Target, an EXOIII domain protein from Malacoplasma iowae: MRDYVAMFILKTILRNKVEIQQVSIVFIHNGSFKYMTRFIKNGVKQSWDAIDVADAFNDLKKVFKDKIIILKNDDNVDLQILQHIFEKKMNEKFDNKIIDISKEAKLKGHKSTKLSSLLKEYDINIKNNRGLPVSVYKSQLLFLLASKMLGIR

Starting design, a 72-residue minibinder: MTEEERLRAEAKRLRKEILKMAKENGFDADELRRNINSENDNMVSPKESVEQVKLYIGQLKREIEADKKAKQ

Co-folded model of the target and the binder:
């Protein structure tokens, strides 16, 4: 049974105001990569199916509840965003365990934690051939990177 | 000039533009540069870099307009 979900939060941050455009997760279901993505109304681009951030995370948590979330959590930004959304927008505690790709790369002694550098180090050469949203594609890259770095499946 | 080289140049031009706009309008350009640079560590293509800076330009323009309304 797979206990892992990779997540990417597409965002901008100005004057401590976070604007989230899209949140995507990637996971394994029946031996295949599956994804789920939600567009957020408060982003720069708003698709016709963009929704409130709390509603988006209520949908997404049905998949990632009780699973380990793979993030690239530079400067603890993404975890703080998740904690804020759950506490202030959903009145819940965010308590998933996190794998931070950047932290794990440092522990393994990699010179760079840049995503492109890590992908090259682990020979991950997949391209976005299907034209997936970038947040979905990056979620997939994070999952594959965690698999190779940490031996998870 | 390759498409990749053109996109890298565009991203660089947009970064200069947003930092100038931030300074001219009372925003902390150094903090903005740090946020954009931190996210650039997660970029996998020059096209993605261009799109991310455009998202920041949009947010900055909206905040500039909000500041103007707050002063009225």
């Amino acid at each position: 049974m797979r206990d892992y979900v990779a997540m990417f939060i597409l965002k901008t941050i100005l004057r401590n105001k976070v604007e989230i455009q899209q949140v995507s997760i990637v996971f394994i279901h029946n031996g295949s990569f599956k994804y789920m993505t939600r567009f957020i109304k408060n982003g720069v681009k708003q698709s016709w199916d963009a929704i409130d951030v709390a509603d988006a995370f209520n949908d997404l948590k049905k998949v990632f509840k009780d699973k380990i979330i793979i993030l690239k959590n530079d400067d603890n930004v993404d975890l703080q965003i998740l904690q804020h959304i759950f506490e202030k927008k959903m009145n819940e505690k965010f308590d998933n365990k996190i794998i931070d790709i950047s932290k794990e790369a440092k522990l393994k002694g990699h010179k760079s934690t840049k995503l492109s550098s890590l992908l090259k180090e682990y020979d991950i050469n997949i391209k976005n051939n299907r034209g997936l949203p970038v947040s979905v594609y990056k979620s997939q890259l994070l999952f594959l990177l965690a698999s190779k770095m940490l031996g998870i499946r | 000039m390759t498409e990749e080289e053109r996109l890298r140049a565009e991203a660089k031009r947009l970064r200069k533009e947003i930092l100038k706009m931030a300074k001219e309008n009372g925003f902390d350009a150094d903090e903005l540069r740090r946020n954009i640079n931190s996210e650039n560590d997660n970029m996998v293509s020059p096209k993605e870099s261009v799109e991310q800076v455009k998202l920041y330009i949009g947010q900055l323009k909206r905040e500039i307009e909000a500041d103007k309304k707050a002063k009225q």

The site has two parts. Target strands carrying Leu10 to Leu14, Lys17, Glu19 and Gln21, along with Arg15 in a loop, meet mainly the binder's third helix. Target loop residues Lys72, Asp74 and Lys114 and helical residues Leu115, Val134 and Lys138 meet the binder stretch from Asp41 to Glu48. All structures and changes in binding are computed predictions, unconfirmed by measurement. Every swap is in the binder, and each variant is built on the best design so far and compared with it.

## Glu48Tyr

Binder Glu48, in helix 3, lies against target Val134 and forms a salt bridge with target Lys138. With tyrosine there, predicted binding is about the same, and the swap is not kept. The ring touches Val134, but the bridge is gone. Gains elsewhere, including hydrogen bonds from binder Asp41 to target Ser116, may offset the losses.

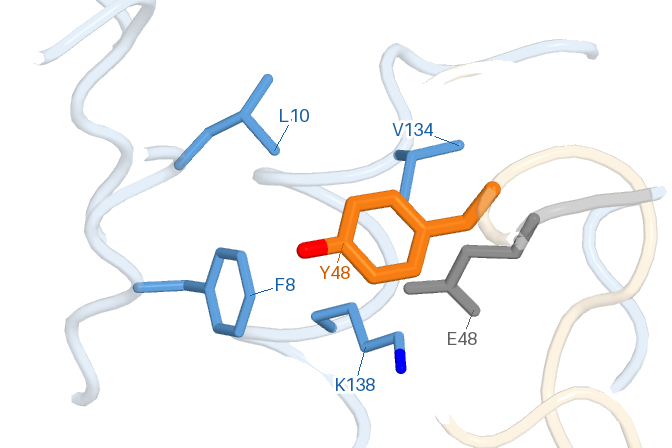
Glu48Tyr, with the old side chain in gray, the new one in orange, and target residues including Val134 and Lys138 in blue. Dashes in these pictures mark polar contacts in a single prediction; the text goes by what most predictions agree on, which may be fewer bonds.

## Glu51Leu

Binder Glu51, in helix 3, has no stable contact with the target. Leucine is predicted to leave binding essentially unchanged, so the starting design stays. It does reach target Val134, but this hydrophobic contact apparently adds little.

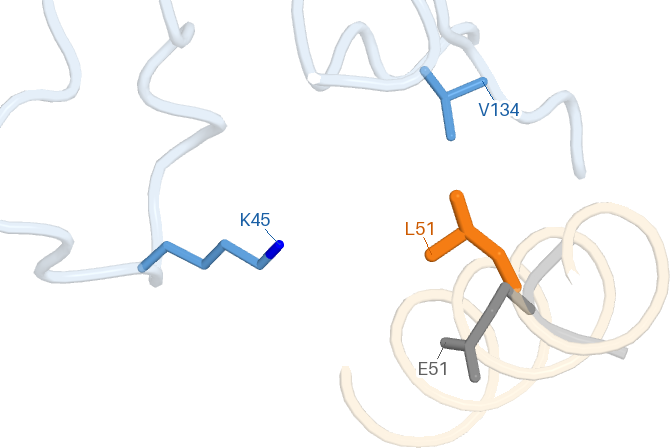
Glu51Leu with target Lys45 and Val134.

## Leu55Tyr, Gln59Tyr, Glu63Val, Asp67Glu

Along binder helix 3, Leu55 touches target Leu10 and Gln21, Gln59 hydrogen-bonds to target Thr12 and Lys17, and Glu63 and Asp67 pair with target Lys17 and Arg15, respectively. The variant is predicted to bind far worse. No reliable bound arrangement emerges. The tyrosines may crowd the strands, and valine cannot form a salt bridge, but these effects cannot be separated.

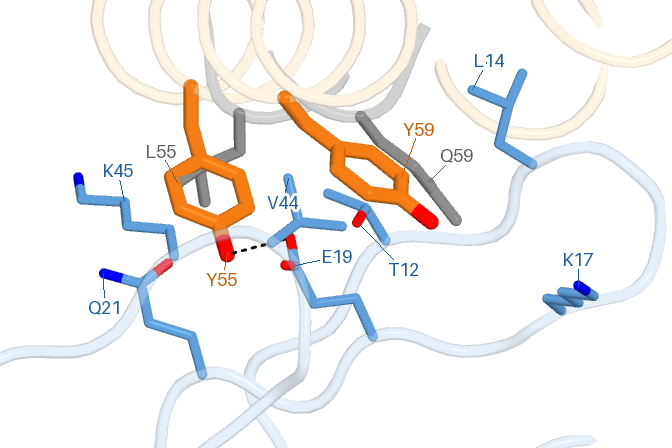
Gln59Tyr and Leu55Tyr with target Thr12, Leu14, Glu19 and Gln21.

## Leu32Tyr

Binder Leu32, in helix 2, only grazes target Leu14. Tyrosine is predicted to impair binding severely, leaving the binder's placement uncertain. So slight a contact does not explain the result; perhaps leucine supports the binder's own fold, where a larger ring fits poorly.

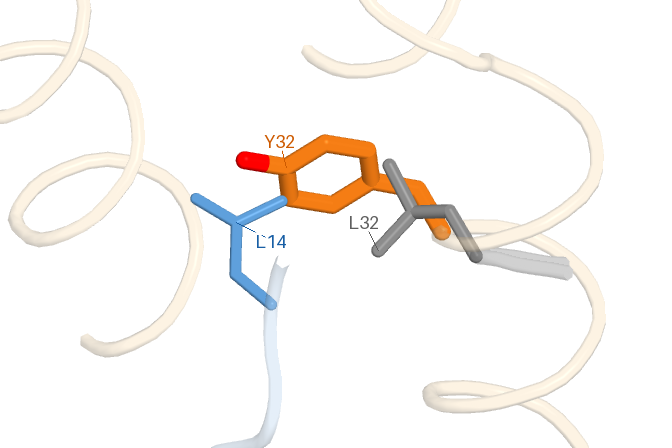
Leu32Tyr beside target Leu14.

## Asp67Trp

Late in helix 3, binder Asp67 forms a salt bridge with target Arg15. The tryptophan variant is expected to be a much weaker binder. Its contacts cannot be assigned reliably, but replacing the arginine's charged partner with a bulky neutral ring is a plausible cause.

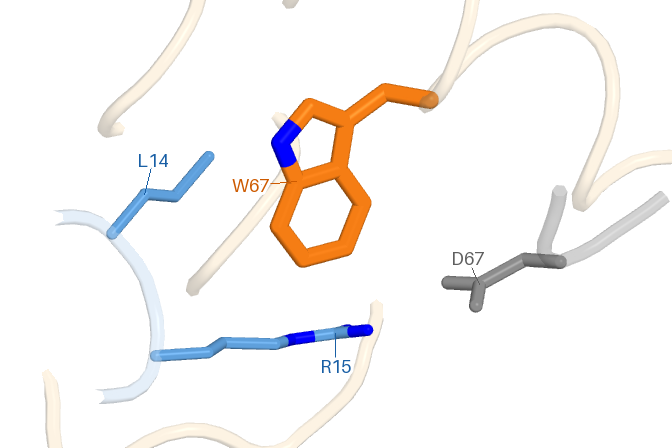
Asp67Trp overlaid on the earlier design's pose, with target Leu14 and Arg15.

## Phe27Met, Glu39Leu, Glu48Gln, Tyr56Trp

Binder loop residue Phe27 rests against target Leu14 and Arg15, and binder Glu39 in helix 2 brushes target Lys11 and Thr12. Binder Glu48 pairs with target Lys138, while binder Tyr56 in helix 3 hydrogen-bonds to the backbone of target Ile13. Together the swaps are predicted to weaken binding.

Leu39 gains contact with target Lys11 and Ile13, but Met27 loses target Leu14, Gln48 trades its salt bridge for a hydrogen bond to the target Leu132 backbone, and Trp56 keeps its packing without the hydrogen bond. The losses probably outweigh the gains.

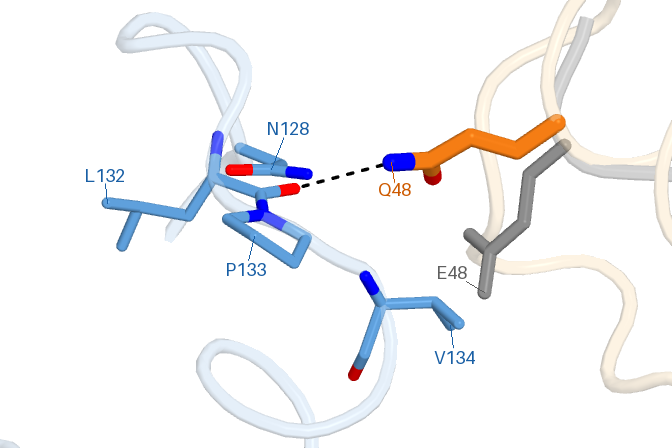
Glu48Gln with target Leu132 and Val134, the old binder overlaid on the new pose.

## Asp67Tyr

Tyrosine replaces binder Asp67, the partner of target Arg15. This is predicted to diminish binding sharply, and no dependable complex results. As with tryptophan, the missing negative charge or the added bulk may be responsible.

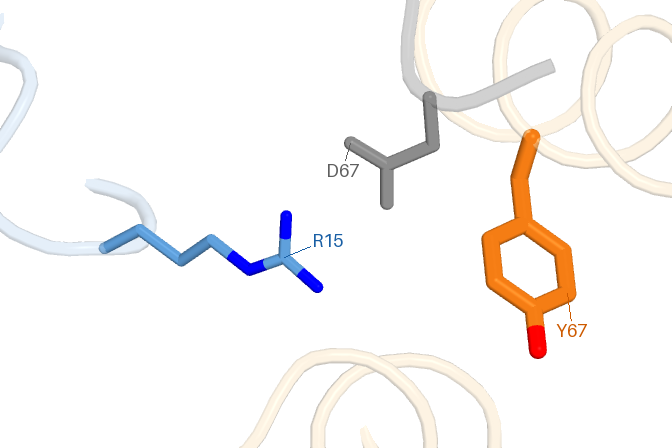
Asp67Tyr overlaid on the earlier design's pose, beside target Arg15.

## Leu32Tyr, Glu39Arg, Asn42Val, Glu63Pro

Binder Leu32 and Glu39 make only glancing contacts. Binder Asn42, in helix 2, hydrogen-bonds to target Lys72 and Asp74, and binder Glu63 pairs with target Lys17. The combination is predicted to bind much worse and has no well-defined placement. Leu32Tyr alone already carries a large penalty; valine's inability to form side-chain hydrogen bonds and a proline within helix 3 could add to it.

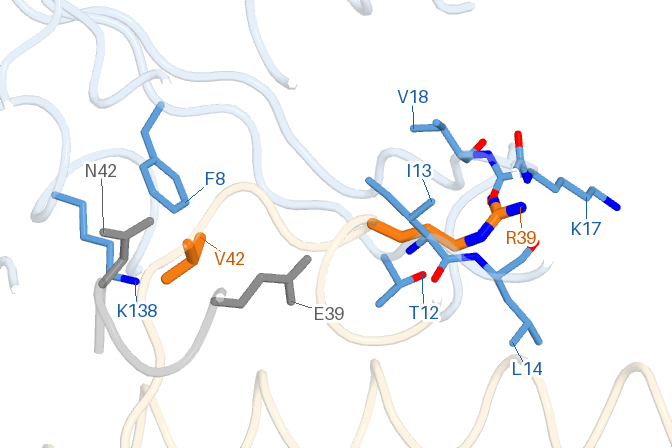
Asn42Val and Glu39Arg overlaid on the earlier design's pose, with target Phe8, Thr12, Ile13 and Lys138.

## Leu32Asp

Aspartate takes the place of binder Leu32, at the edge of target Leu14. The swap is predicted to weaken binding greatly, and the new contacts are uncertain. Since a large aromatic and a small acid both fare poorly, this position probably needs leucine's shape and hydrophobicity to hold the binder's helices together.

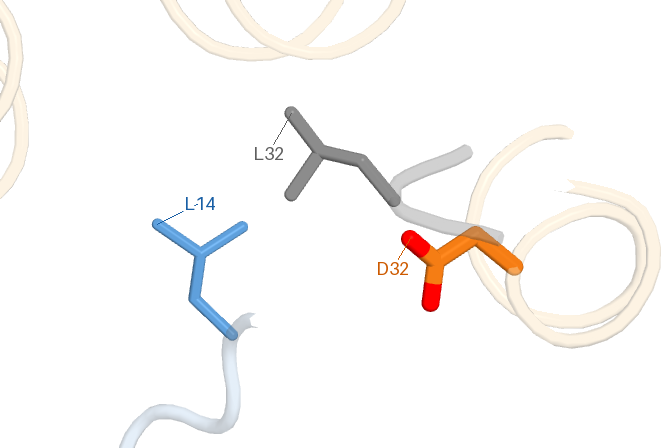
Leu32Asp overlaid on the earlier design's pose, near target Leu14.

## Asn25Leu, Phe27Met, Glu48Leu, Glu63Lys

Binder Asn25, in helix 1, has no lasting target contact. Binder Phe27 touches target Leu14 and Arg15, and the two glutamates pair with target Lys138 and Lys17. A far weaker binder is expected, with no trustworthy model of the complex. Removing both acids and placing a positive charge near Lys17 may suit this lysine-rich site poorly, though no swap is isolated.

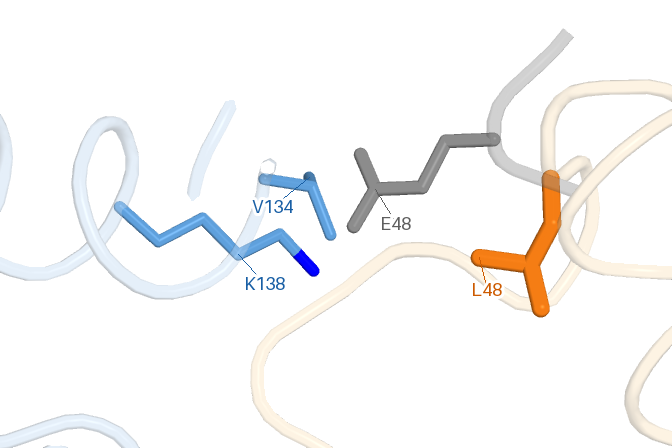
Glu48Leu overlaid on the earlier design's pose, with target Val134 and Lys138.

## Glu48Met, Leu55Phe, Tyr56Trp, Leu60Lys

In order, these helix 3 residues touch target Val134 and Lys138, Leu10 and Gln21, Thr12 and Ile13, and Leu14. Swapping them is predicted to impair binding heavily. The binder cannot be placed with confidence, so the cause is open: larger rings may crowd the strands, and lysine is an unlikely partner for hydrophobic target Leu14.

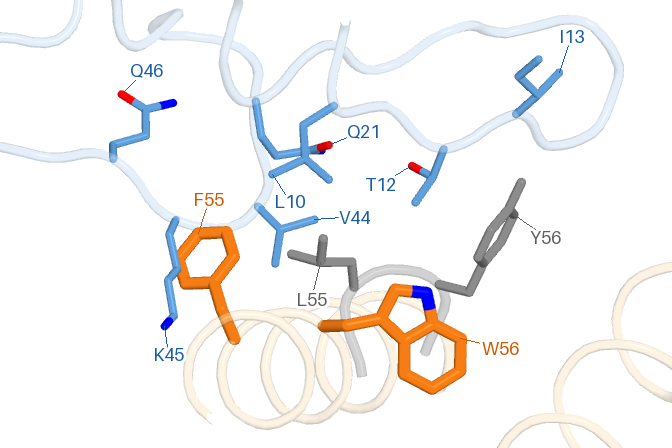
Leu55Phe and Tyr56Trp overlaid on the earlier design's pose, with target Leu10, Thr12, Ile13 and Gln21.

## Gln59Arg

Binder Gln59 lies against target Leu14 and Glu19 and hydrogen-bonds to target Thr12 and the Lys17 backbone. Arginine is predicted to improve binding, and this variant replaces the starting design as the best design so far.

Arg59 keeps those contacts and adds a salt bridge with Glu19 and hydrogen bonds to the backbones of Thr12 and Leu14. Its guanidinium group, positive and rich in hydrogen-bond donors, probably suits this cluster of backbone carbonyls beside an acid. Elsewhere, binder Glu31 gains hydrogen bonds to the backbones of target Arg15 and Asn16, while binder Leu60 loses target Leu14.

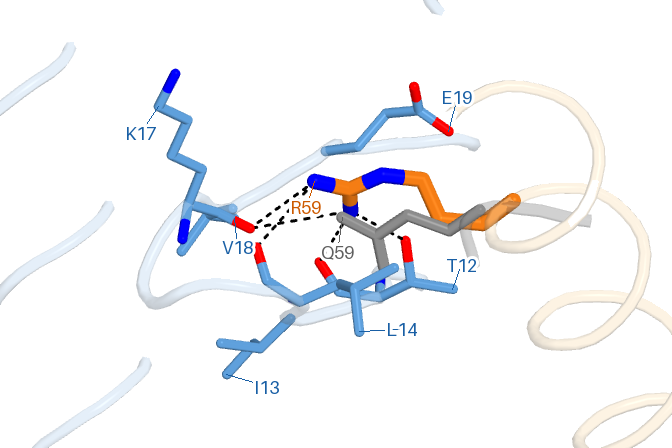
Gln59Arg with target Thr12, Leu14, Lys17 and Glu19.

## Asp41Glu, Glu48Met, Glu51Tyr, Glu63Asp

Binder Asp41, in helix 2, touches target Lys114 and shares a backbone hydrogen bond with target Leu115. Binder Glu48 pairs with target Lys138, Glu51 skims target Val134, and Glu63 touches target Leu14. This variant is predicted to bind worse than the Arg59 design.

Met48 reaches target Tyr137, and Tyr51 settles against target Leu10 and Val134. However, the backbone bond and the salt bridge disappear, and Asp63 sits near the like charge of target Glu19. The extra packing seems too little to cover these polar costs.

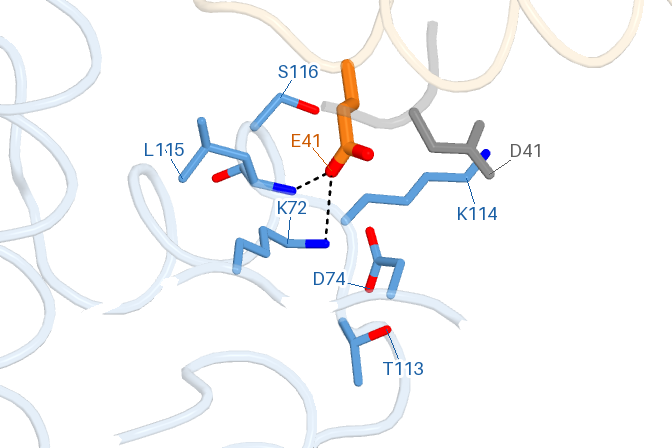
Asp41Glu with target Lys114, Leu115 and Ser116.

## Met21Leu, Glu39Asp, Asn42Asp, Arg59Lys

Binder Met21, in helix 1, and Glu39 have little or no target contact. Binder Asn42 hydrogen-bonds to target Lys72 and Asp74, and binder Arg59 engages the target strands and Glu19. The swaps are predicted to diminish binding greatly.

Lys59 still lies against the strands but makes neither arginine's hydrogen bonds nor its salt bridge. Asp42 pairs with target Lys72, at the price of sitting near negatively charged Asp74. Either change could contribute.

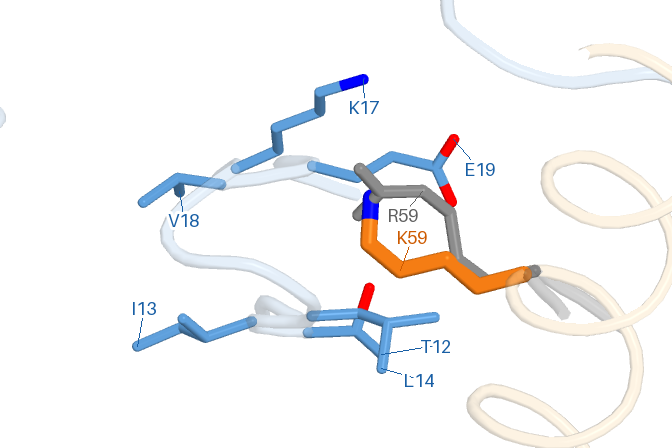
Arg59Lys with target Thr12, Leu14, Lys17 and Glu19.

## Glu48Lys, Leu55Ile, Arg59Lys, Asp67Glu

Binder Glu48, Arg59 and Asp67 pair with target Lys138, Glu19 and Arg15, respectively, and binder Leu55 touches target Leu10, Thr12 and Gln21. The variant is expected to be a far weaker binder.

The binder shifts on the target. Glu67 and Lys59 keep their salt bridges, but Lys59 lacks the hydrogen bonds to target Thr12 and Leu14, Lys48 loses its bridge, and Ile55 makes only faint contact. Both Lys59 variants suggest that charge alone cannot replace arginine, although neither isolates that swap.

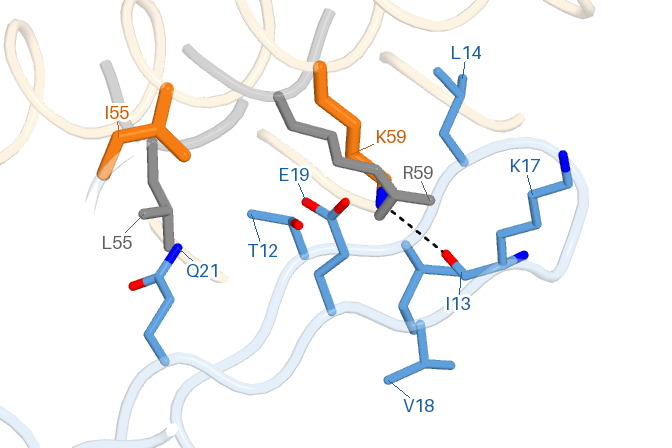
Arg59Lys and Leu55Ile with target Thr12, Leu14, Glu19 and Gln21.

## Glu31Leu, Glu39Ser, Asp41Met, Met43His

In binder helix 2, Glu31 hydrogen-bonds to the backbones of target Arg15 and Asn16, and Asp41 holds target Lys114 and Leu115. Binder Glu39 and loop residue Met43 touch the target only lightly. These swaps are predicted to weaken binding. None of the new residues makes more than a marginal contact, so the hydrogen bonds lost at positions 31 and 41 are a likely reason.

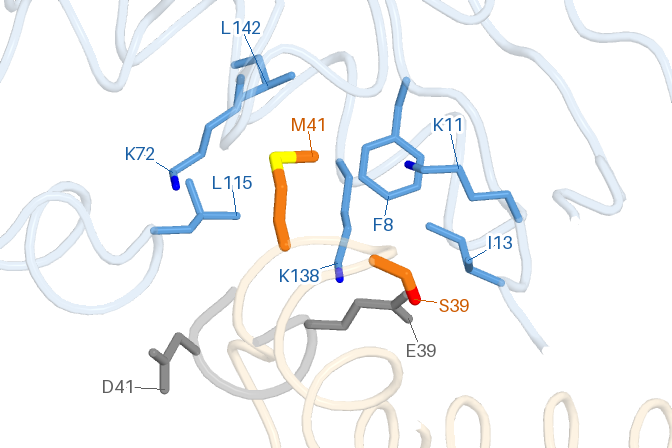
Asp41Met and Glu39Ser with target Lys11, Ile13, Leu115 and Lys138, the old binder overlaid on the new pose.

## Arg15Met, Met21Glu, Ser38Lys, Val44Thr

The binder's own Arg15 and Met21, in helix 1, make no consistent target contact. Binder Ser38, in helix 2, just reaches target Asp75, and binder loop residue Val44 nestles among target Leu115, Leu119, Tyr137 and Leu141. The combination is predicted to boost binding, and all four swaps are carried forward.

Lys38 forms a salt bridge with target Asp75, and binder Gln52 regains a hydrogen bond to the target Lys11 backbone that was lost with Gln59Arg. Thr44 retains only target Leu115, and binder Asn42 loses its bond to target Asp74. The new charge pair may outweigh these losses, but no swap can be credited alone.

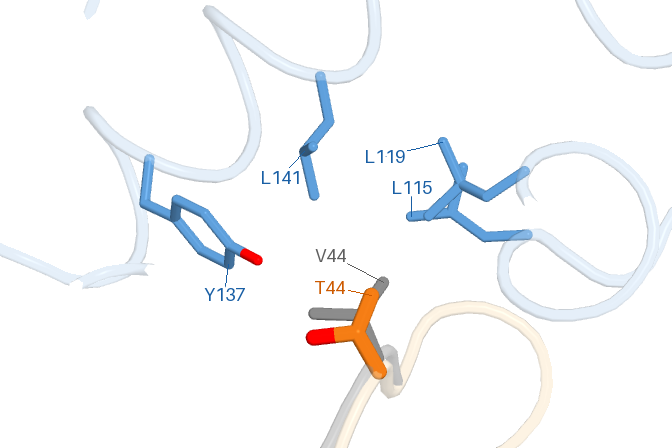
Val44Thr with target Leu115, Leu119, Tyr137 and Leu141.

## The resulting design

The overall best carries Arg15Met, Met21Glu, Ser38Lys, Val44Thr and Gln59Arg, and is predicted to bind far better than the starting design.

Its sequence: MTEEERLRAEAKRLMKEILKEAKENGFDADELRRNINKENDNMTSPKESVEQVKLYIGRLKREIEADKKAKQ

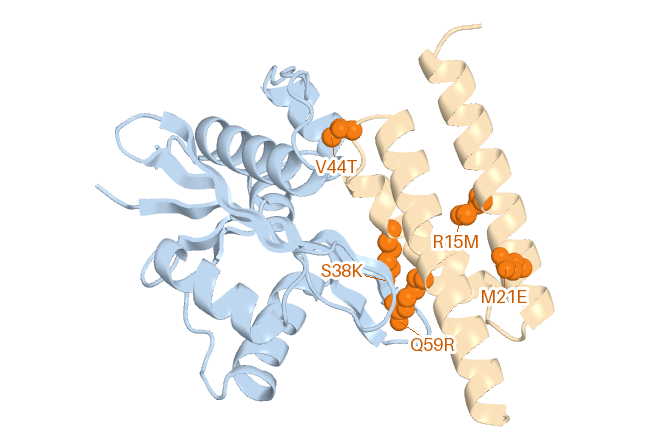
The whole final complex, with the target pale blue, the binder pale orange and the side chains that differ from the start as orange spheres.

## What the target wants

The predictions favor a binder that hydrogen-bonds to the target's exposed backbone and complements the nearby charges. The clearest preference is arginine at binder position 59, facing target Thr12, Leu14, Lys17 and Glu19. Binder Glu31, Asn35, Gln52 and Tyr56 supply further polar groups to the backbone, while binder Phe27 and Leu55 provide hydrophobic packing. Binder Arg62 pairs with target Glu19, and an acid at 67 pairs with target Arg15.

In the other part of the site, the favored design keeps binder Asp41 against target Lys114 and Leu115, and neutral, polar Asn42 beside target Lys72. It also offers lysine at 38 to target Asp75 and threonine at 44 to target Leu115, though both are supported only as part of a group. Binder Glu48 pairs with target Lys138 but can give way to tyrosine.

The predictions argue against aromatic rings at binder position 67 and against tyrosine or aspartate in place of binder Leu32, despite its slight target contact. Less directly, they disfavor lysine at 59, larger rings at 55 and 56, and trading hydrogen bonds and salt bridges for hydrophobic bulk.